Researcher: The target is the Co-chaperone DjlA N-terminal domain-containing protein from a Patescibacteria bacterium.

Target sequence: MDNKPKSFYNSVIKLLTVFVDLAASDDEAKTKLNNQLQEKFFTNVFSEILSDTQLDQIKKDQIKNLFDQEGEKKIEIEEALETLKKIEEILGEEYLGEKLSKEYSNFVIEIIKTIDSVLEGERKEKFKKWLAQEFS

Starting binder, the first reference: MDAEELLSAARAAAARRFGELFPELMEEYNEERFDRYGEEAKEAVREFIDELTGDRRRRRRRR

A model of the two together, with the target as the first chain:
């Protein structure tokens, strides 16, 4: 981490860790919150895509069919990456990349607002200083 | 296709495919796309943080 060039996604992961550590009291609650945040993120992305009136309905139906094929089974990282790659082939790399990036910015802003709303005094000021440095 | 049905499918897919895999998916799939396609998103976050922290630069309008 320290030897790697700073990237936006690394900053998002650090922020998520700060939020989860602040909002959850034990490891079980932290895991549950992480899962809820991740579910919300992808739900927002795919909801926006499926609601995009300029997107071909055939492409929307293809994406729905991908989700219908999976059944109830939990999947491994390789299957998740393959599913994202299939979605990318349907939508185009630029379109999907822009939707993911847009949701990451919305996600970051909402998390920052939430943290800022619960911190006070010196801790709030330290958080703001960390934000300015981390997202420069 | 029913809009609610599509949104329910998206939520189910998020919970099933991407829940516990988010950090790994960020590293293996999404990092490069953020670096390529995310400049406007990064700027939106930086502008929000500048406003929140009261850190205004006066050399030019914010860009």
């Amino acid at each position: 981490m320290d030897n790697k060039p700073k990237s936006f996604y690394n900053s998002v992961i650090k922020l998520l860790t700060v939020f989860v550590d602040l909002a959850a009291s034990d490891d079980e609650a932290k895991t549950k919150l992480n899962n809820q945040l991740q579910e919300k993120f992808f739900t927002n992305v795919f909801s926006e895509i499926l609601s995009d009136t300029q997107l071909d309905q055939i492409k929307k139906d293809q994406i729905k069919n991908l989700f219908d094929q999976e059944g109830e089974k939990k999947i491994e990282i390789e299957e998740a990456l393959e599913t994202l790659k299939k979605i990318e082939e349907i939508l185009g790399e630029e379109y999907l990349g822009e939707k993911l990036s847009k949701e990451y910015s919305n996600f970051v802003i909402e998390i920052i607002k939430t943290i800022d709303s619960v911190l006070e005094g010196e801790r709030k000021e330290k958080f703001k200083k960390w934000l300015a440095q981390e997202f420069s | 296709m029913d809009a609610e049905e599509l949104l329910s499918a998206a939520r189910a897919a998020a919970a099933r495919r991407f829940g516990e895999l988010f950090p790994e998916l960020m590293e293996e799939y999404n990092e490069e796309r953020f670096d390529r396609y995310g400049e406007e998103a990064k700027e939106a976050v930086r502008e929000f943080i500048d406003e929140l922290t009261g850190d205004r630069r006066r050399r030019r309008r914010r860009r």

Every structure and every binding outcome discussed here comes from computation; none has been measured in a laboratory. The first variant carries one mutation in the binder's long helix, Y37W. How does it compare?

Modeller: It ranks level with the reference, which stays as it is. Tryptophan keeps an aromatic ring at position 37 but is bulkier and loses tyrosine's hydroxyl. Neither version is predicted to settle in a reliable position on the target, so there are no contacts to explain the result.

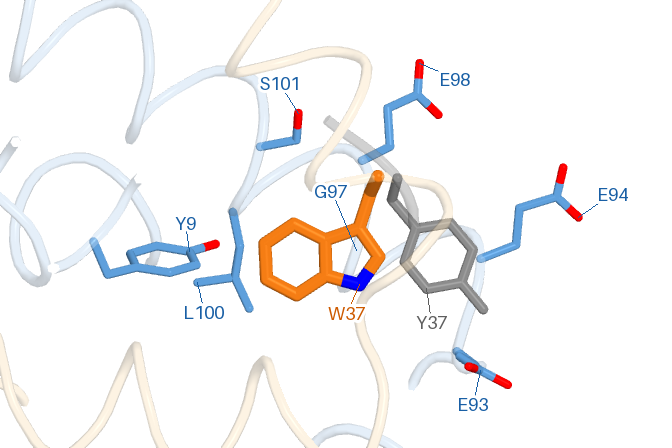
Close-up of Y37W, with the old side chain in gray, the new one in orange and the target's residues, including E93, E94 and L100, in blue. Here and below, any dashes link polar atoms that lie close in one sampled model; the description keeps to bonds found in a majority of the models.

Researcher: The next variant combines three mutations in the same helix: F18L, K42E and F48V. What do they do together?

Modeller: Computed binding is essentially unchanged, and none of the three is carried forward. F18L and F48V trade aromatic rings for smaller nonpolar side chains, while K42E reverses a charge. With no dependable placement before or after, the model can't say which target residues any of them would meet.

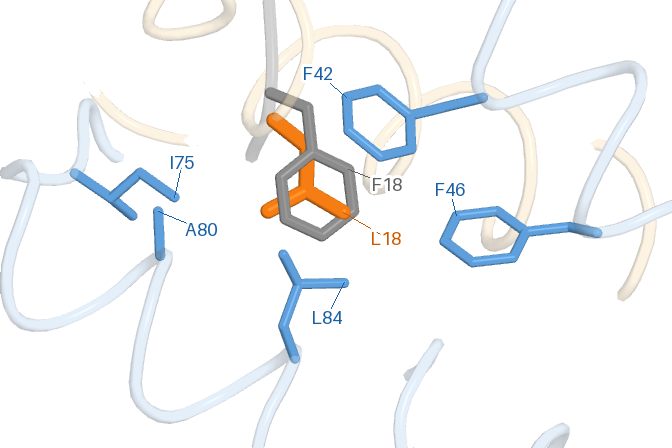
Close-up of F18L beside the target's F42, F46, I75, A80 and L84.

Researcher: Now L7Y, in the loop ahead of the helix, with F34V and Y37F inside it. Does this variant move?

Modeller: No, it ranks about where the reference does, and the reference stands. L7Y introduces an aromatic ring with a hydroxyl, F34V shortens a nonpolar side chain, and Y37F removes only a hydroxyl. The binder still lacks a trustworthy docked position, so the contacts are silent on all three.

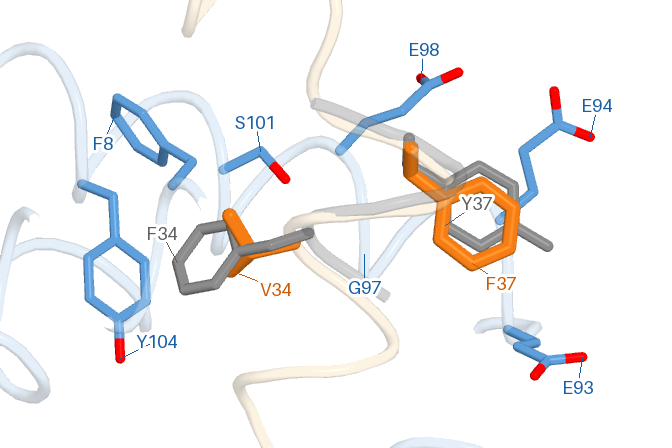
Close-up of Y37F and F34V near target residues that include F8, E93, E94, S101 and Y104.

Researcher: What about E28Y, F34H and V45L, all in the helix?

Modeller: There is no meaningful predicted change, so the reference is kept. E28Y replaces a negative charge with an aromatic side chain, F34H makes position 34 more polar, and V45L extends a nonpolar side chain slightly. Where these residues would lie against the target remains unresolved, and the result has no structural explanation.

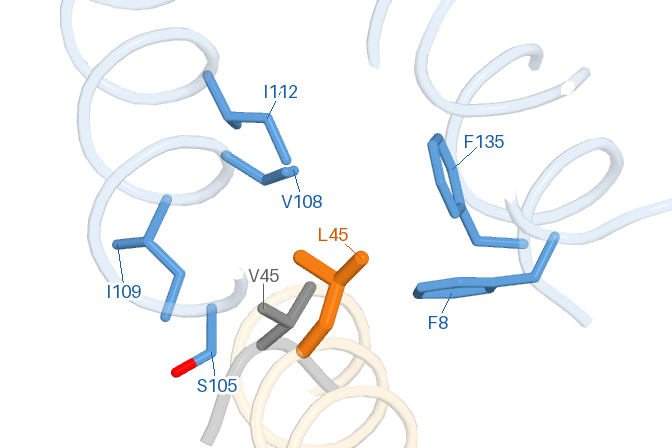
Close-up of V45L with the target's F8, S105, V108, I109, I112 and F135.

Researcher: The next variant has a single mutation in the middle of the helix, L25W. Does the larger side chain matter?

Modeller: Not detectably: the two designs rank together, and L25 stays. Tryptophan offers much more nonpolar surface than leucine, but it also needs more room. Without a credible complex for either version, the prediction can't show whether that room exists.

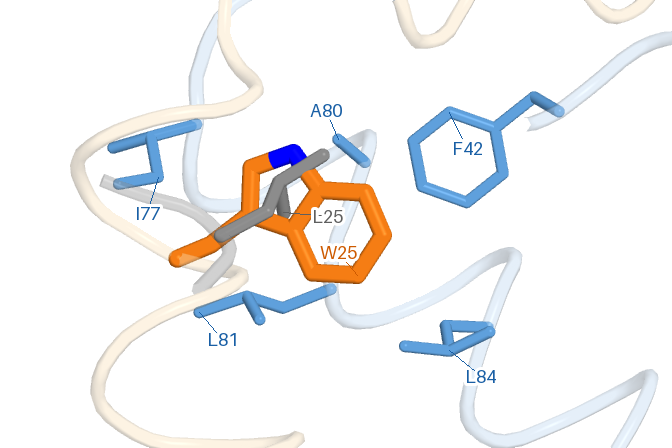
Close-up of L25W facing the target's F42, I77, A80, L81 and L84.

Researcher: F18L returns, this time with Y29F and E31Q. All three are in the helix. How does this variant fare?

Modeller: It ranks the same as the reference, so none of the mutations is kept. Y29F drops a hydroxyl and E31Q drops a negative charge while staying polar. F18L has now appeared in two different combinations without a predicted gain, though neither tests it alone, and there is still no reliable interface to inspect.

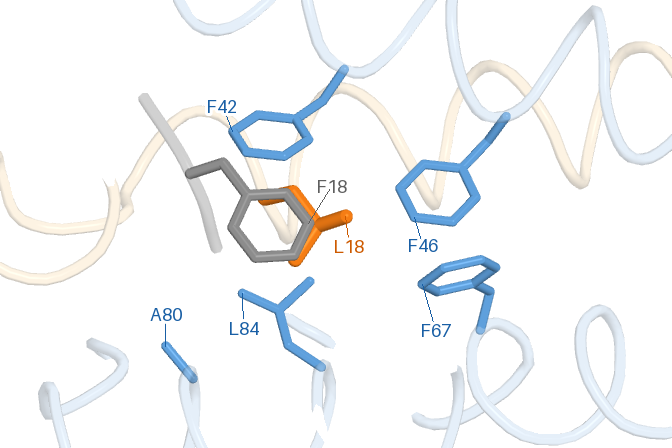
Close-up of F18L and the target's F42, F46, F67, A80 and L84.

Researcher: Then F22M, R36K and G38S, again along the helix. What is the outcome?

Modeller: Computed binding stays flat, and the reference is retained. F22M exchanges an aromatic ring for a flexible nonpolar chain, R36K preserves the positive charge, and G38S adds a small polar side chain. Any effect at the interface is hidden, because the model has no firm view of how either binder docks.

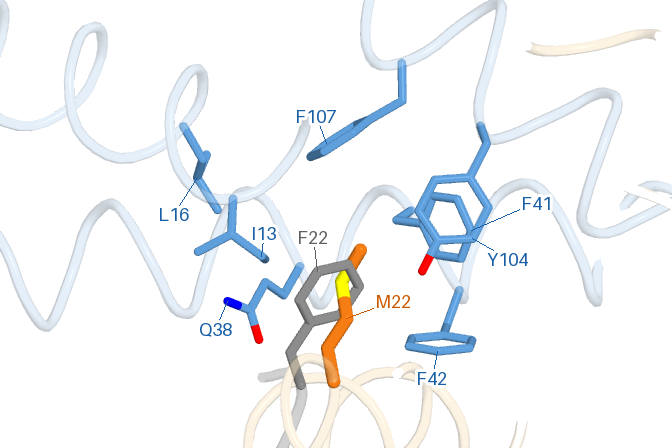
Close-up of F22M among target residues that include I13, L16, F41, F42 and Y104.

Researcher: How about E24F, K42A and F48Y, three more helix positions?

Modeller: This variant neither climbs nor falls by a meaningful margin, and the reference does not change. E24F and K42A remove charges of opposite sign, while F48Y keeps the ring and adds a hydroxyl. The contacts can't separate their effects, since no convincing docked arrangement is available.

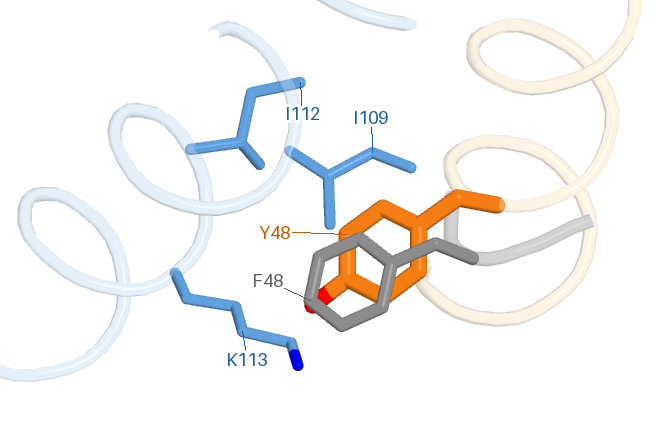
Close-up of F48Y next to the target's I109, I112 and K113.

Researcher: Next come A15T, F18Y and V45I, also in the helix. Do these modest substitutions help?

Modeller: They leave the ranking about where it was, and none is carried forward. A15T and F18Y each add a hydroxyl, whereas V45I enlarges a nonpolar side chain. As before, the target partners of these residues can't be identified with confidence.

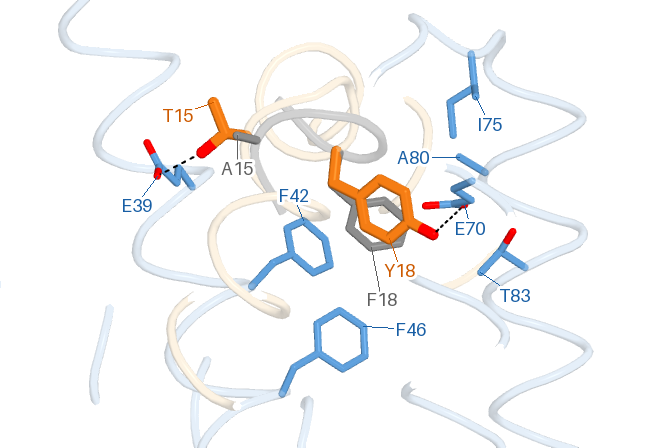
Close-up of F18Y and A15T near target residues that include E39, F42, F46 and A80.

Researcher: Here is a single helix mutation, M26F. What does an aromatic ring do there?

Modeller: The variant matches the reference in the ranking, so M26 remains. Phenylalanine is nonpolar like methionine but more rigid. Its value at this position stays open, because neither side chain is placed against the target with any certainty.

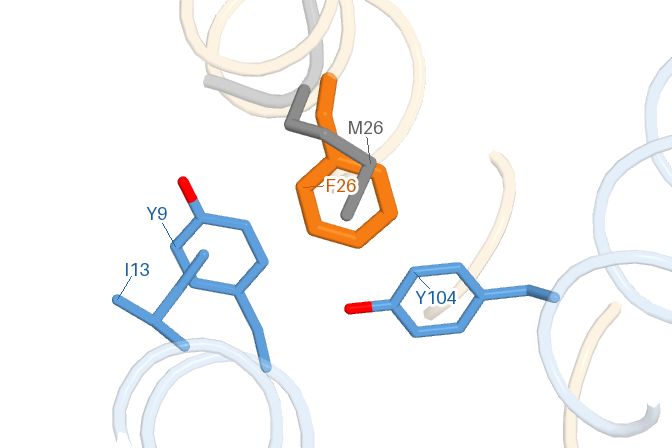
Close-up of M26F with the target's Y9, I13 and Y104.

Researcher: The next variant puts three leucines into the helix: F18L, N30L and F34L. What happens?

Modeller: It ranks far higher, a large predicted gain, and all three mutations enter the new reference. The model now gives a confident complex. Binder L18 meets the target's F42, F46 and A80, L30 touches L100, and L34 lies against Y9, L100, S101 and Y104. The likely reason is that leucine suits these largely nonpolar surroundings. The credit is shared, however: F18L also appeared in two earlier variants without a gain, and N30L and F34L have not been tested separately.

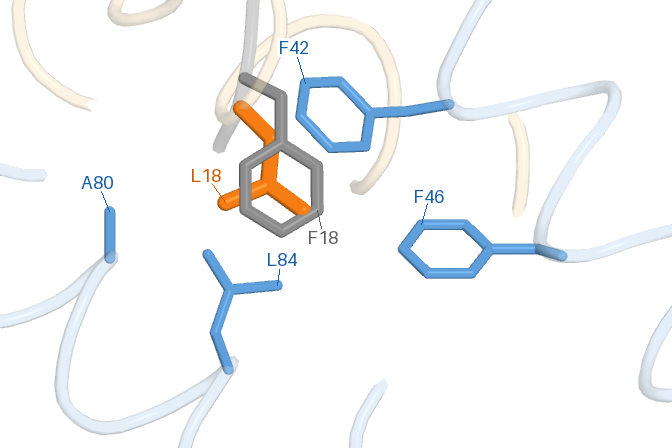
Close-up of F18L against the target's F42, F46, A80 and L84.

Researcher: From that new reference, take L34F, F48D and I49Y, all in the helix. Does the interface hold?

Modeller: It does not. This variant ranks far lower, the confident placement disappears, and the reference is unchanged. In the reference, L34 contacts the target's Y9, L100, S101 and Y104; F48 sits on I109, I112 and K113; and I49 meets I112, L131 and F135. A plausible reason is that F48D puts a negative charge beside nonpolar isoleucines, although K113 is also nearby. Because the mutations came together, the loss can't be assigned to any one of them.

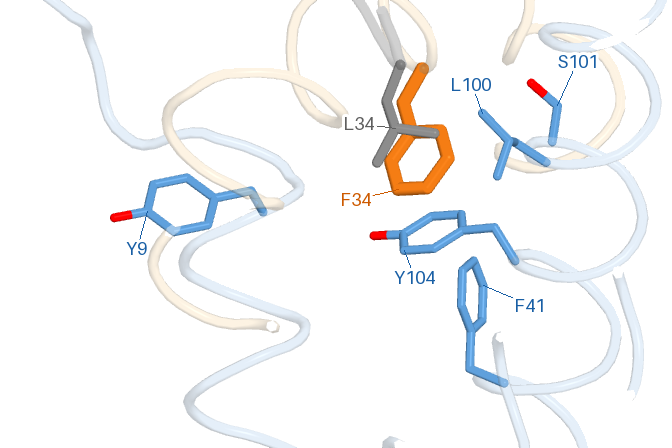
Close-up of L34F with the target's Y9, F41, L100, S101 and Y104.

Researcher: Now R16M, R17A and A41R. The first two lie early in the helix and the third much later. What is their combined effect?

Modeller: Computed binding is about even with the reference, which stays in place. R16 forms a salt bridge with the target's E39; M16 loses it and keeps only a marginal contact. R17 and A17 both touch I75. At position 41, alanine contacts S101, while arginine reaches S101 and K102 and forms a salt bridge with E98. One possible reading is that the ionic contact gained at 41 offsets the one lost at 16, but the combination can't prove it.

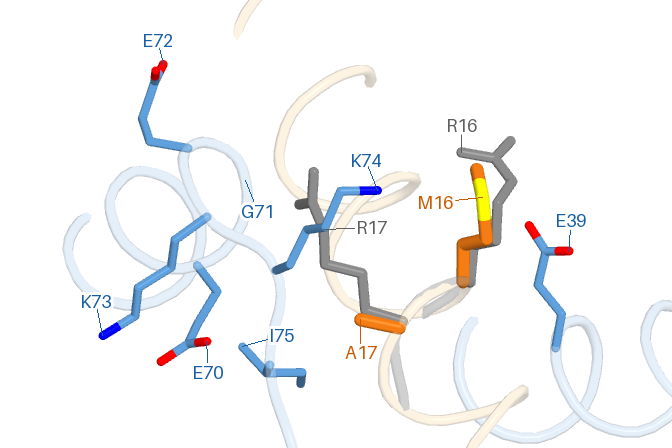
Close-up of R17A and R16M around target residues that include E39, E72, K73 and I75.

Researcher: Position 41 again, now alone and with the opposite charge: A41E. Better or worse?

Modeller: Better: A41E is predicted to strengthen binding, and it joins the reference. A41 contacts only the target's S101, whereas E41 contacts both S101 and S105. The longer, polar side chain probably suits this serine-bearing patch. Elsewhere, the binder's V45 gains a contact with I109, but the same contact appeared in the preceding variant without a gain, so it is weak evidence for the cause.

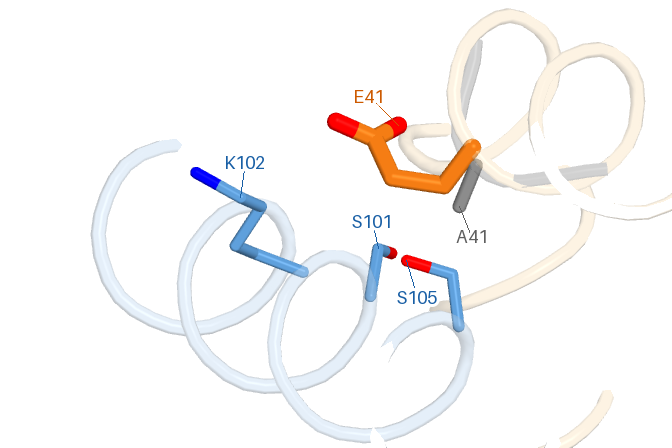
Close-up of A41E beside the target's S101, K102 and S105.

Researcher: With E41 in place, the next variant has R11G, A13Q and A14I near the start of the helix. How does it rank?

Modeller: It ranks higher, a plain predicted gain, and all three mutations are carried forward. R11 lies against the target's F46 and F67, while G11 has only slight contact with them. Q13 remains marginal, near G71 and E72. A14 touches F67 alone, but I14 reaches F46, F67, E70 and G71. The larger nonpolar side chain at 14 may account for much of the gain, though it wasn't isolated.

There are other shifts too. The binder's L6 picks up S47 and L7 picks up T43 and F46, while L7 loses K64, L52 loses K128 and R33 loses its salt bridge with E93.

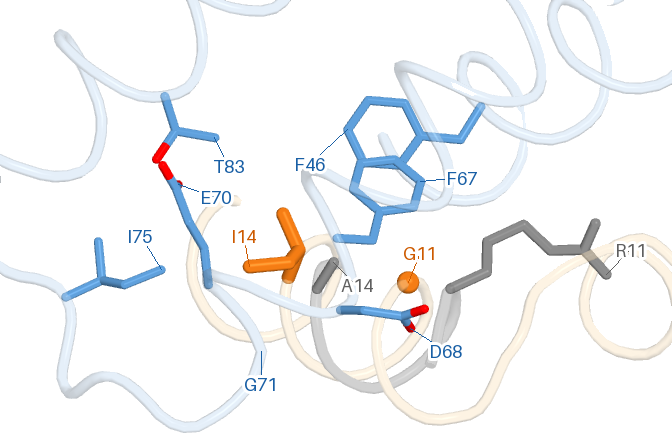
Close-up of A14I and R11G near target residues that include F46, F67, E70 and G71.

Researcher: On this updated reference, try Y37F, K42L and R46K, all toward the later part of the helix. What changes?

Modeller: The ranking barely moves, and the reference keeps Y37, K42 and R46. Y37 contacts the target's E93, E94 and G97 and hydrogen-bonds to E93; F37 keeps the contacts but loses that bond. K42 touches F8, while L42 adds Y9 and Y104. R46 touches F8 and hydrogen-bonds to the backbone of S136; K46 retains only F8. Extra nonpolar contact from L42 may balance the lost hydrogen bonds, but smaller changes elsewhere blur the picture.

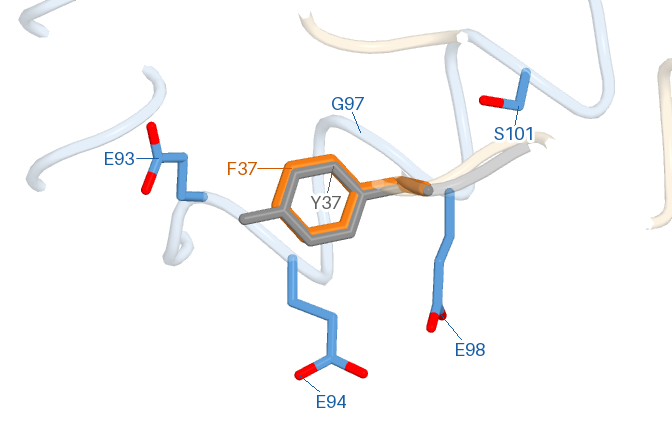
Close-up of Y37F with the target's E93, E94, G97, E98 and S101.

Researcher: Finally, E41A takes position 41 back to alanine in the current reference. Does the glutamate still matter?

Modeller: It appears to: E41A ranks lower, a plain predicted loss, so E41 stays. A41 keeps the contact with the target's S101 but loses S105. The binder's L30 also loses F41, while V45 gains F135 and L52 gains K128. Those gains do not make up the difference. The shorter nonpolar side chain probably gives this patch less than glutamate does, in line with the earlier A41E result.

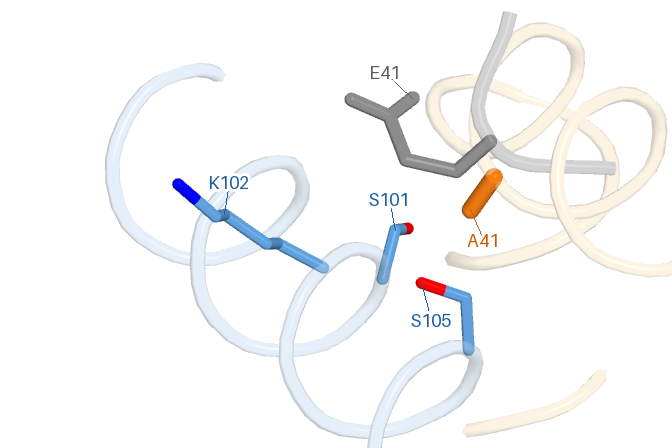
Close-up of E41A and the target's S101, K102 and S105.

Researcher: Which design stands as the overall best?

Modeller: It is the reference carrying F18L, N30L, F34L, A41E, R11G, A13Q and A14I. It ranks far higher than the starting binder, with a confident predicted interface.

Final binder: MDAEELLSAAGAQIARRLGELFPELMEEYLEERLDRYGEEEKEAVREFIDELTGDRRRRRRRR

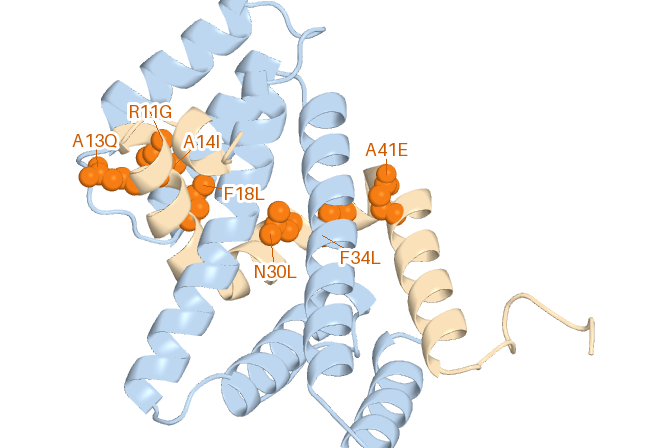
The whole final complex, with the target in pale blue, the binder in pale orange and the side chains that differ from the start as orange spheres.

Researcher: What does this target want from a binder?

Modeller: The predictions favor a long helix with a nonpolar face. L18, F22 and L25 cover a target surface that includes F42, I77, A80 and L81. L30 and L34 extend it to F41, L100 and Y104, and V45, F48 and I49 continue to I109, I112 and F135. Leucine is favored at 18, 30 and 34 as a set, not proven at each position. I14 adds useful nonpolar reach near F46 and F67, with the same caution.

Position 41 gives the clearest lesson: glutamate beats alanine in both single-mutation comparisons, beside S101 and S105. Arginine there was tested only in company, so it isn't ruled out.

Positive side chains suit the target's acidic patches: R16 lies near E39, R33 pairs with E88 and R36 with E93. Y37 adds a hydrogen bond to E93, though Y37F was tolerated within a combination.

As for what to avoid, the predictions advise against the combined change L34F, F48D and I49Y, and a charge at 48 is a reasonable suspect. The binder's E4 also sits close to the target's E39, a like-charge pairing worth avoiding in principle, though no variant tested it. The mutations tried before a confident complex appeared say little about their positions, so they are better treated as unresolved than as ruled out.